Client: The target is a Rap1a immunity protein domain-containing protein from Pseudomonadota, possibly a single domain of it: MKQVIGAATGLLISCSLVIAQEPPPHPILTKEQFLSYSAGAIVAGMYCEKLELNGDFFAGYEYGTGISPSLDPYFRSEMKRLEKEAKGDLKSYCSLARLMFYKANKPKPLVAPLLIDKP

The starting design is a 70-residue minibinder: MKVLAIERKDYEDAPEALKEAAEELGLDPDKLKFFNMGGNPTAVVFDDDGKVSILSLQDGEVYYYELEAE

How does it sit?

Consultant: It lays a sheet against the target's helices. The binder's Phe35, Thr42, Val44 and Ile54 gather around target Leu96, while Tyr65 and Leu67 cover target Leu99. A binder loop sets Met37 in a hydrophobic pocket, with hydrogen bonds from Asn36, Gly38 and Asn40 alongside. Every structure and binding verdict here is computed, not measured.

Client: What does the first trial, S56I, do?

Consultant: The binder's Ser56, on strand 4, has no stable target contact. With isoleucine, predicted affinity is higher, and this becomes the current lead. Ile56 grazes target Leu99, Met100 and Leu110, probably extending the hydrophobic face. Binder Glu70 also gains a salt bridge to target Arg98.

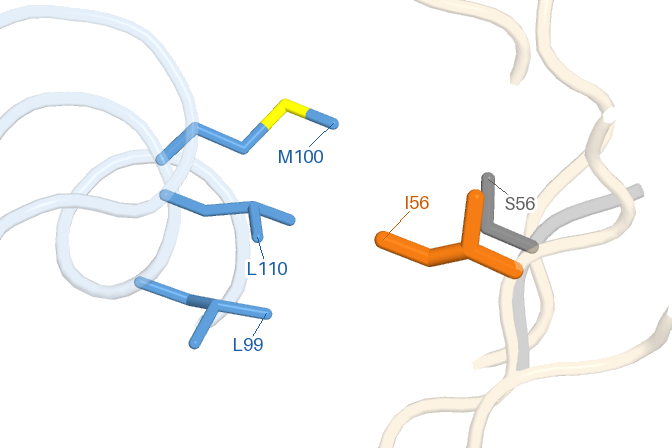
S56I beside target Leu99, Met100 and Leu110, with the old side chain gray, the new one orange and target residues blue. Here and below, any dashes link polar atoms that lie close in one sampled model; the text follows the consensus of the predictions, so the two can differ.

Client: And Y63E?

Consultant: The binder's Tyr63, on strand 5, makes no lasting contact. The swap scores level with the current lead and is dropped. Glu63 doesn't engage the target either, which may explain that.

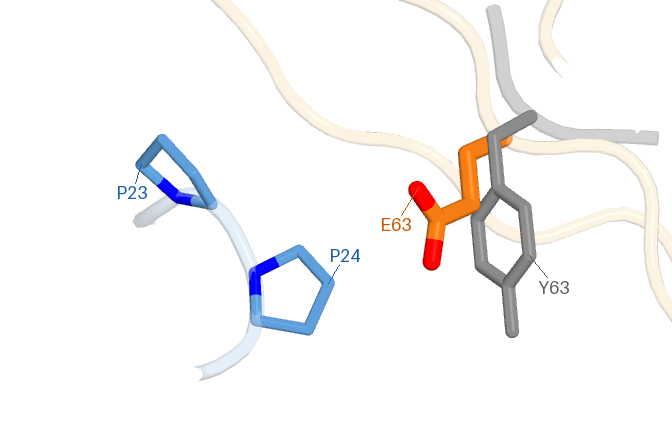
Y63E with target Pro23 and Pro24.

Client: What about M37I+E70Q?

Consultant: Binder Met37 nestles among target Tyr37, Tyr93, Leu96, Met100 and Phe101, and the terminal Glu70 pairs with target Arg98. Together the swaps are predicted to strengthen binding, so both carry forward. Ile37 keeps the same partners, while Gln70 only brushes Arg98. The pose shifts, bringing binder Ile56, Gln58 and Tyr63 against target His26. The stiffer, branched isoleucine may seat the loop better, but neither swap is tested alone.

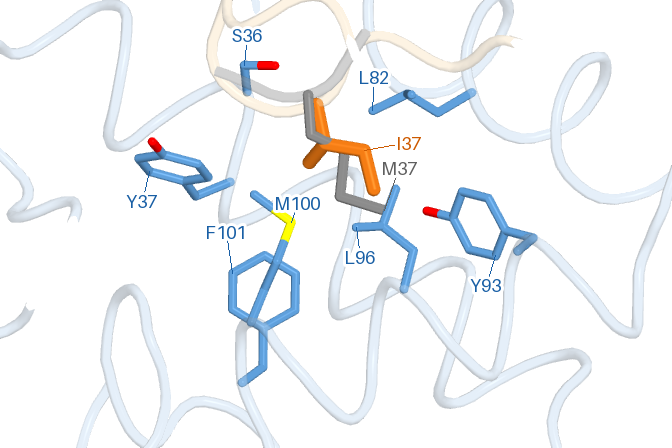
M37I among target Tyr37, Tyr93, Leu96, Met100 and Phe101.

Client: How does N36D fare?

Consultant: The binder's Asn36 makes backbone hydrogen bonds with target Arg81 and Glu85. Predicted affinity is about unchanged, so the current lead stays. Asp36 keeps those bonds, plausibly because they need no particular side chain, although the pose shifts and binder Ile56 and Tyr63 leave target His26.

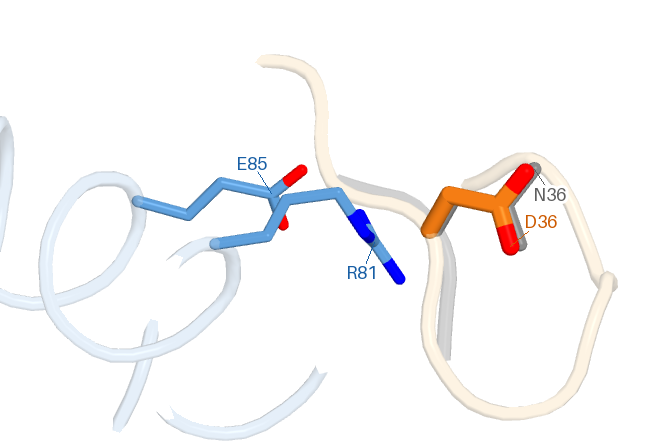
N36D near target Arg81 and Glu85, with the old binder overlaid on the new pose.

Client: And E20K+N40I?

Consultant: Binder Glu20, in helix 1, has no steady partner on the target, while Asn40 hydrogen-bonds to target Tyr37. The pair scores about the same as the current lead and isn't kept. Ile40 lightly touches target His26 and Tyr37, and binder Ile56, Tyr63 and Tyr65 lose contacts with His26. The Asn40 bond therefore looks dispensable here.

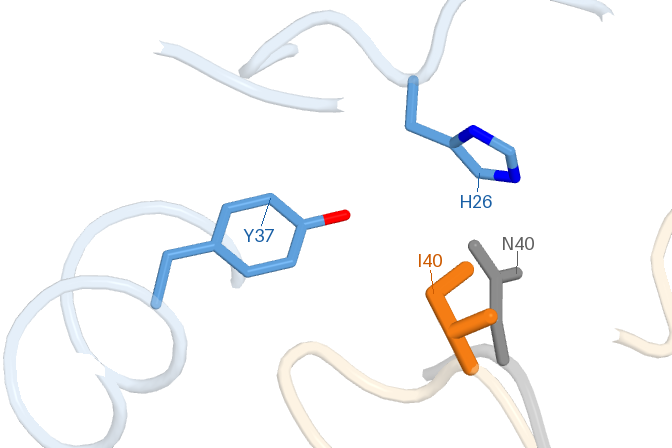
N40I near target His26 and Tyr37, with the old binder overlaid on the new pose.

Client: What happens with K33R+F46M+Y63E?

Consultant: Binder Lys33, on strand 2, skims target Asp89 and Ser92. Phe46, on strand 3, rests on target Lys91 and Ser92, and Tyr63 leans on target His26. This trial scores above the current lead and replaces it. Arg33 forms a salt bridge with Asp89, Met46 lies against Lys91, and Glu63 hydrogen-bonds to His26. Arginine's reach may help, and the earlier pose shift may have given Glu63 a partner it previously lacked. The credit belongs to the set.

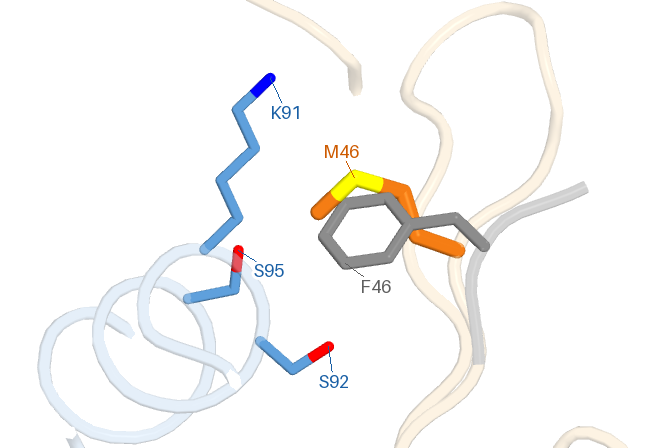
F46M with target Lys91, Ser92 and Ser95.

Client: How about E7I+M46H?

Consultant: Glu7, in a binder loop, has no stable contact, and Met46 lies against target Lys91. Predicted affinity hardly moves, and neither swap is retained. Ile7 stays uninvolved, His46 keeps Lys91 and hydrogen-bonds to target Ser92, and binder Glu63 meets target Pro24. Position 46 seems to accept polar as well as nonpolar side chains.

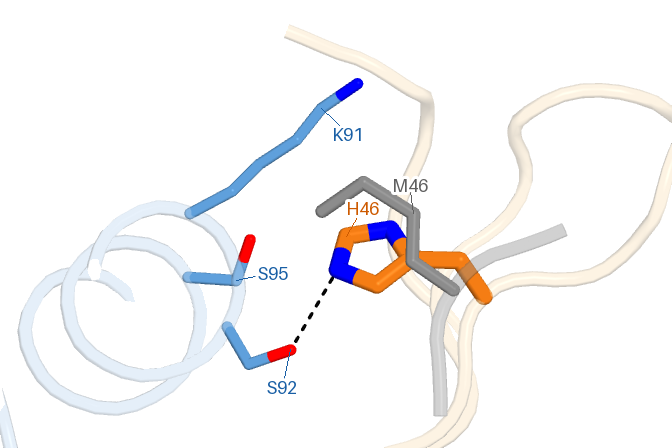
M46H with target Lys91, Ser92 and Ser95.

Client: What does N36D do on the current lead?

Consultant: Binder Asn36 still makes its backbone bonds with target Arg81 and Glu85. This time predicted affinity is far lower, and the swap is rejected. No reliable pose emerges. An added negative charge near Glu85 might be harder to accommodate now that the binder also carries Glu63, but the contacts don't explain why the same swap was tolerated before.

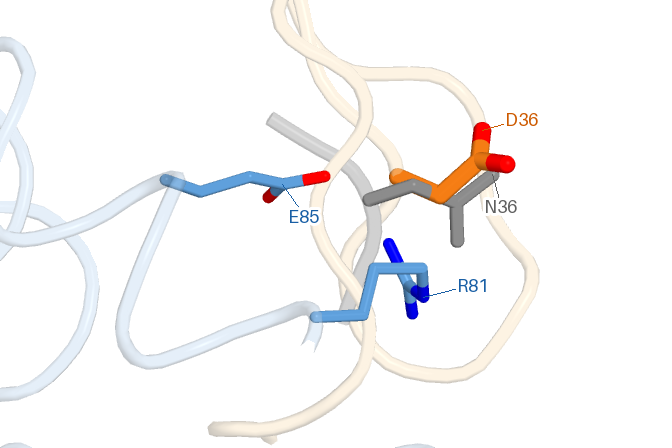
N36D overlaid on the earlier design's pose, near target Arg81 and Glu85.

Client: And I37L?

Consultant: Binder Ile37 fills the pocket of target Tyr37, Tyr93, Leu96, Met100 and Phe101. Leucine is predicted to weaken binding, so isoleucine stays. Leu37 trades Phe101 for target Leu82, the pose shifts, and binder Arg33 gains a hydrogen bond to the backbone of target Gly88. The two side chains are the same size, so the pocket probably discriminates by shape.

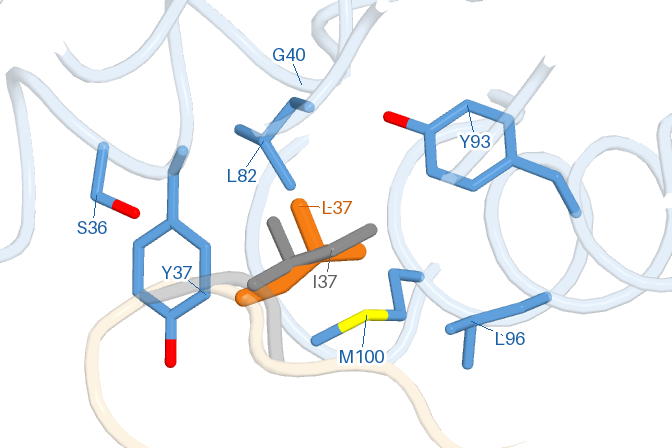
I37L among target Tyr37, Leu82, Tyr93, Leu96 and Met100.

Client: What about N36D+M46H?

Consultant: Binder Asn36 bonds with target Arg81 and Glu85, and Met46 touches target Lys91. The combination scores far below the current lead and is discarded. The binder adopts a different pose, with His46 against target Lys91 and Ser92 and Asp36 lacking any steady contact. N36D is the likelier cause, since it does comparable damage alone on this design.

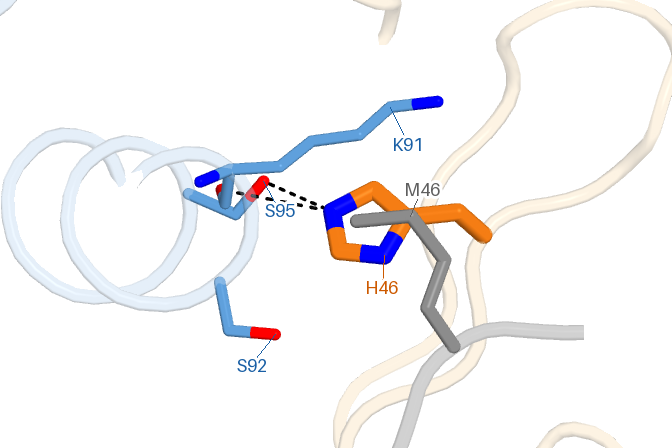
M46H beside target Lys91, Ser92 and Ser95.

Client: And D13S?

Consultant: Asp13 sits in a binder loop, off the interface. Predicted binding is essentially unchanged, and the current lead stands. Ser13 is also out of reach, presumably why it matters little. Binder Arg33 picks up the backbone of target Gly88, without evident benefit.

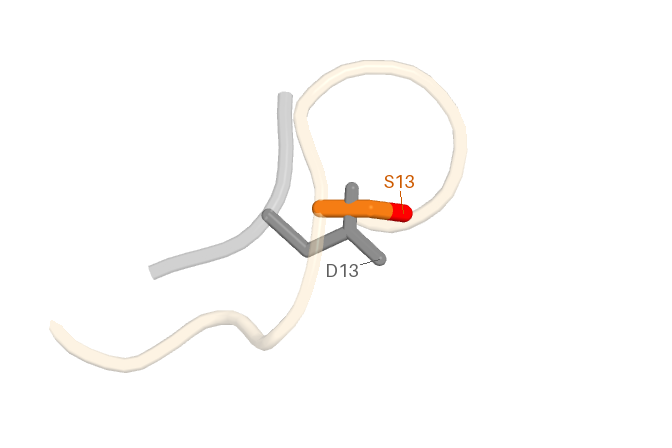
D13S, with no target residue close enough to draw.

Client: How does V3L+E7I do?

Consultant: Binder Val3, on strand 1, rests on target Pro23, while Glu7 has no target partner. Predicted affinity is lower, so both swaps are dropped. In a shifted pose, Leu3 leaves Pro23 and only grazes target Gln21 and Pro107. Ile7 remains uninvolved, and binder Arg33 again reaches target Gly88. Leucine may be too long for the spot against the proline, though it isn't tested alone.

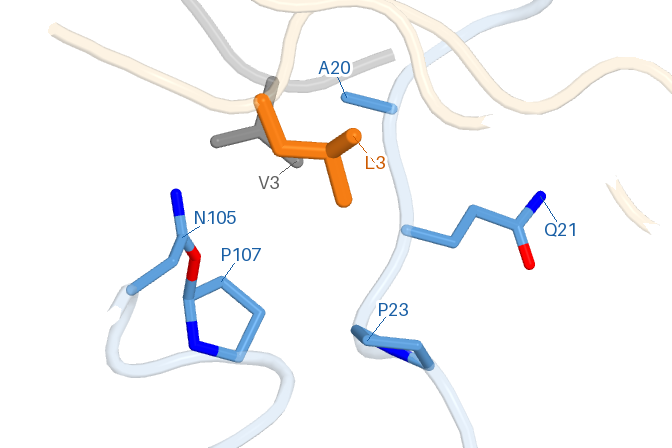
V3L near target Gln21, Pro23 and Pro107, with the old binder overlaid on the new pose.

Client: What of V3L+R8P+N36D?

Consultant: Binder Val3 touches target Pro23, loop residue Arg8 has no lasting contact, and Asn36 bonds with target Arg81 and Glu85. The trio is predicted to weaken binding greatly and is set aside. There is no trustworthy pose to interpret. N36D could account for the drop, leaving the effect of proline's rigid backbone unknown.

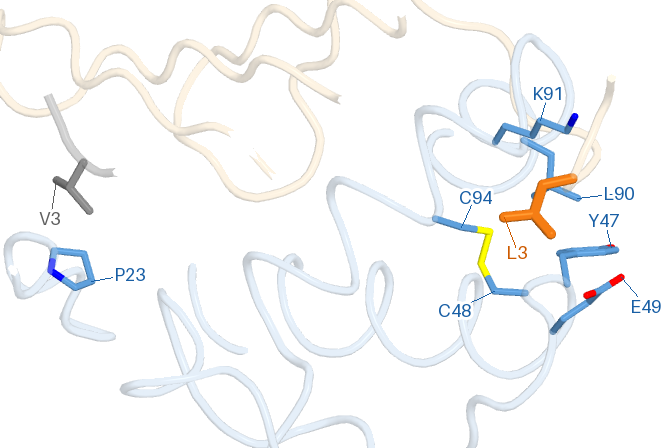
V3L overlaid on the earlier design's pose, with target residues including Pro23, Tyr47 and Lys91.

Client: And N36D+N40I?

Consultant: In the binder's loop, Asn36 bonds with target Arg81 and Glu85, and Asn40 with target Tyr37. This variant scores far below the current lead, which stays. Its placement is uncertain. Ile40 evidently fails to offset the cost of Asp36.

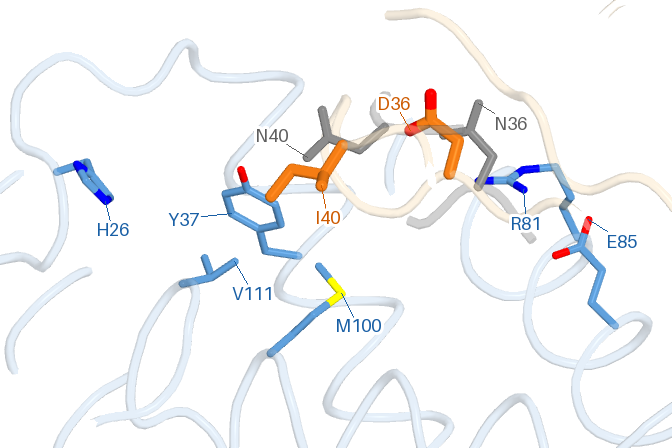
N36D+N40I with target His26, Tyr37, Arg81 and Glu85.

Client: What does Y65T do?

Consultant: The binder's Tyr65, on strand 5, covers target Leu99 and Leu110. With threonine, predicted affinity is far lower, so tyrosine remains. The variant has no dependable pose. A short, polar side chain probably cannot cover those leucines as a broad aromatic ring does.

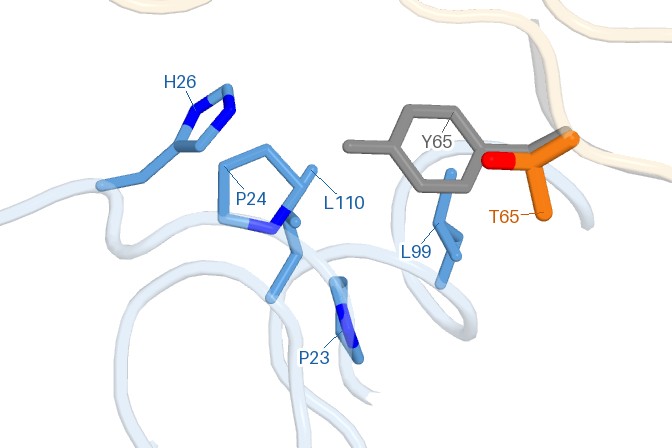
Y65T overlaid on the earlier design's pose, near target His26, Leu99 and Leu110.

Client: And V3L+E12D+N36D?

Consultant: Binder Val3 meets target Pro23, loop residue Glu12 has no stable contact, and Asn36 bonds with target Arg81 and Glu85. These swaps are predicted to weaken binding sharply, and none is kept. No convincing pose appears. Asp36 is again the main suspect, though the others may contribute.

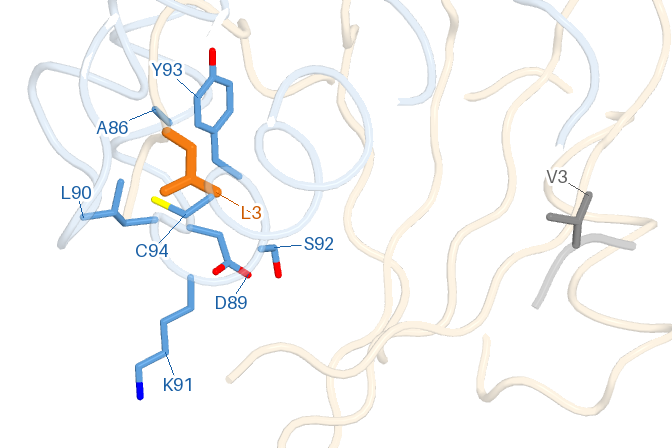
V3L overlaid on the earlier design's pose, with target residues including Asp89, Lys91 and Ser92.

Client: Which design comes out best overall?

Consultant: The one carrying K33R+M37I+F46M+S56I+Y63E+E70Q. Its predicted affinity is far higher than the starting design's, and its interface is modelled with confidence. Its sequence is: MKVLAIERKDYEDAPEALKEAAEELGLDPDKLRFFNIGGNPTAVVMDDDGKVSILILQDGEVEYYELEAQ

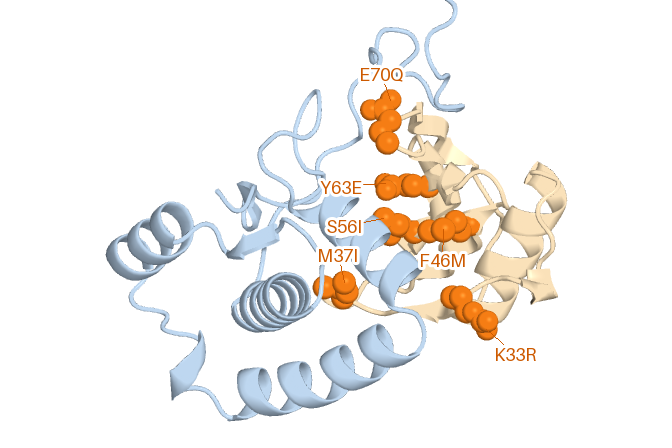
The whole final complex, with the target pale blue, the binder pale orange and side chains that differ from the start as orange spheres.

Client: So what does this target want from a binder?

Consultant: The predictions favor a hydrophobic face over target Leu96 and Leu99, built from binder Phe35, Ile54 and Leu67, with Ile37 in the pocket and a large ring at 65. Around that core they favor complementary polar groups: binder Arg33 against target Asp89, and Gln58 and Glu63 against target His26, though their individual contributions are unresolved. Binder position 46 appears tolerant, and swaps away from the interface show no benefit.

They also favor keeping the binder's Asn36 neutral and, less certainly, Val3 compact. The things to avoid are leucine at 37, shrinking Tyr65 to threonine, and aspartate at 36, which looks harmless in one design but is predicted to be very costly in its successor.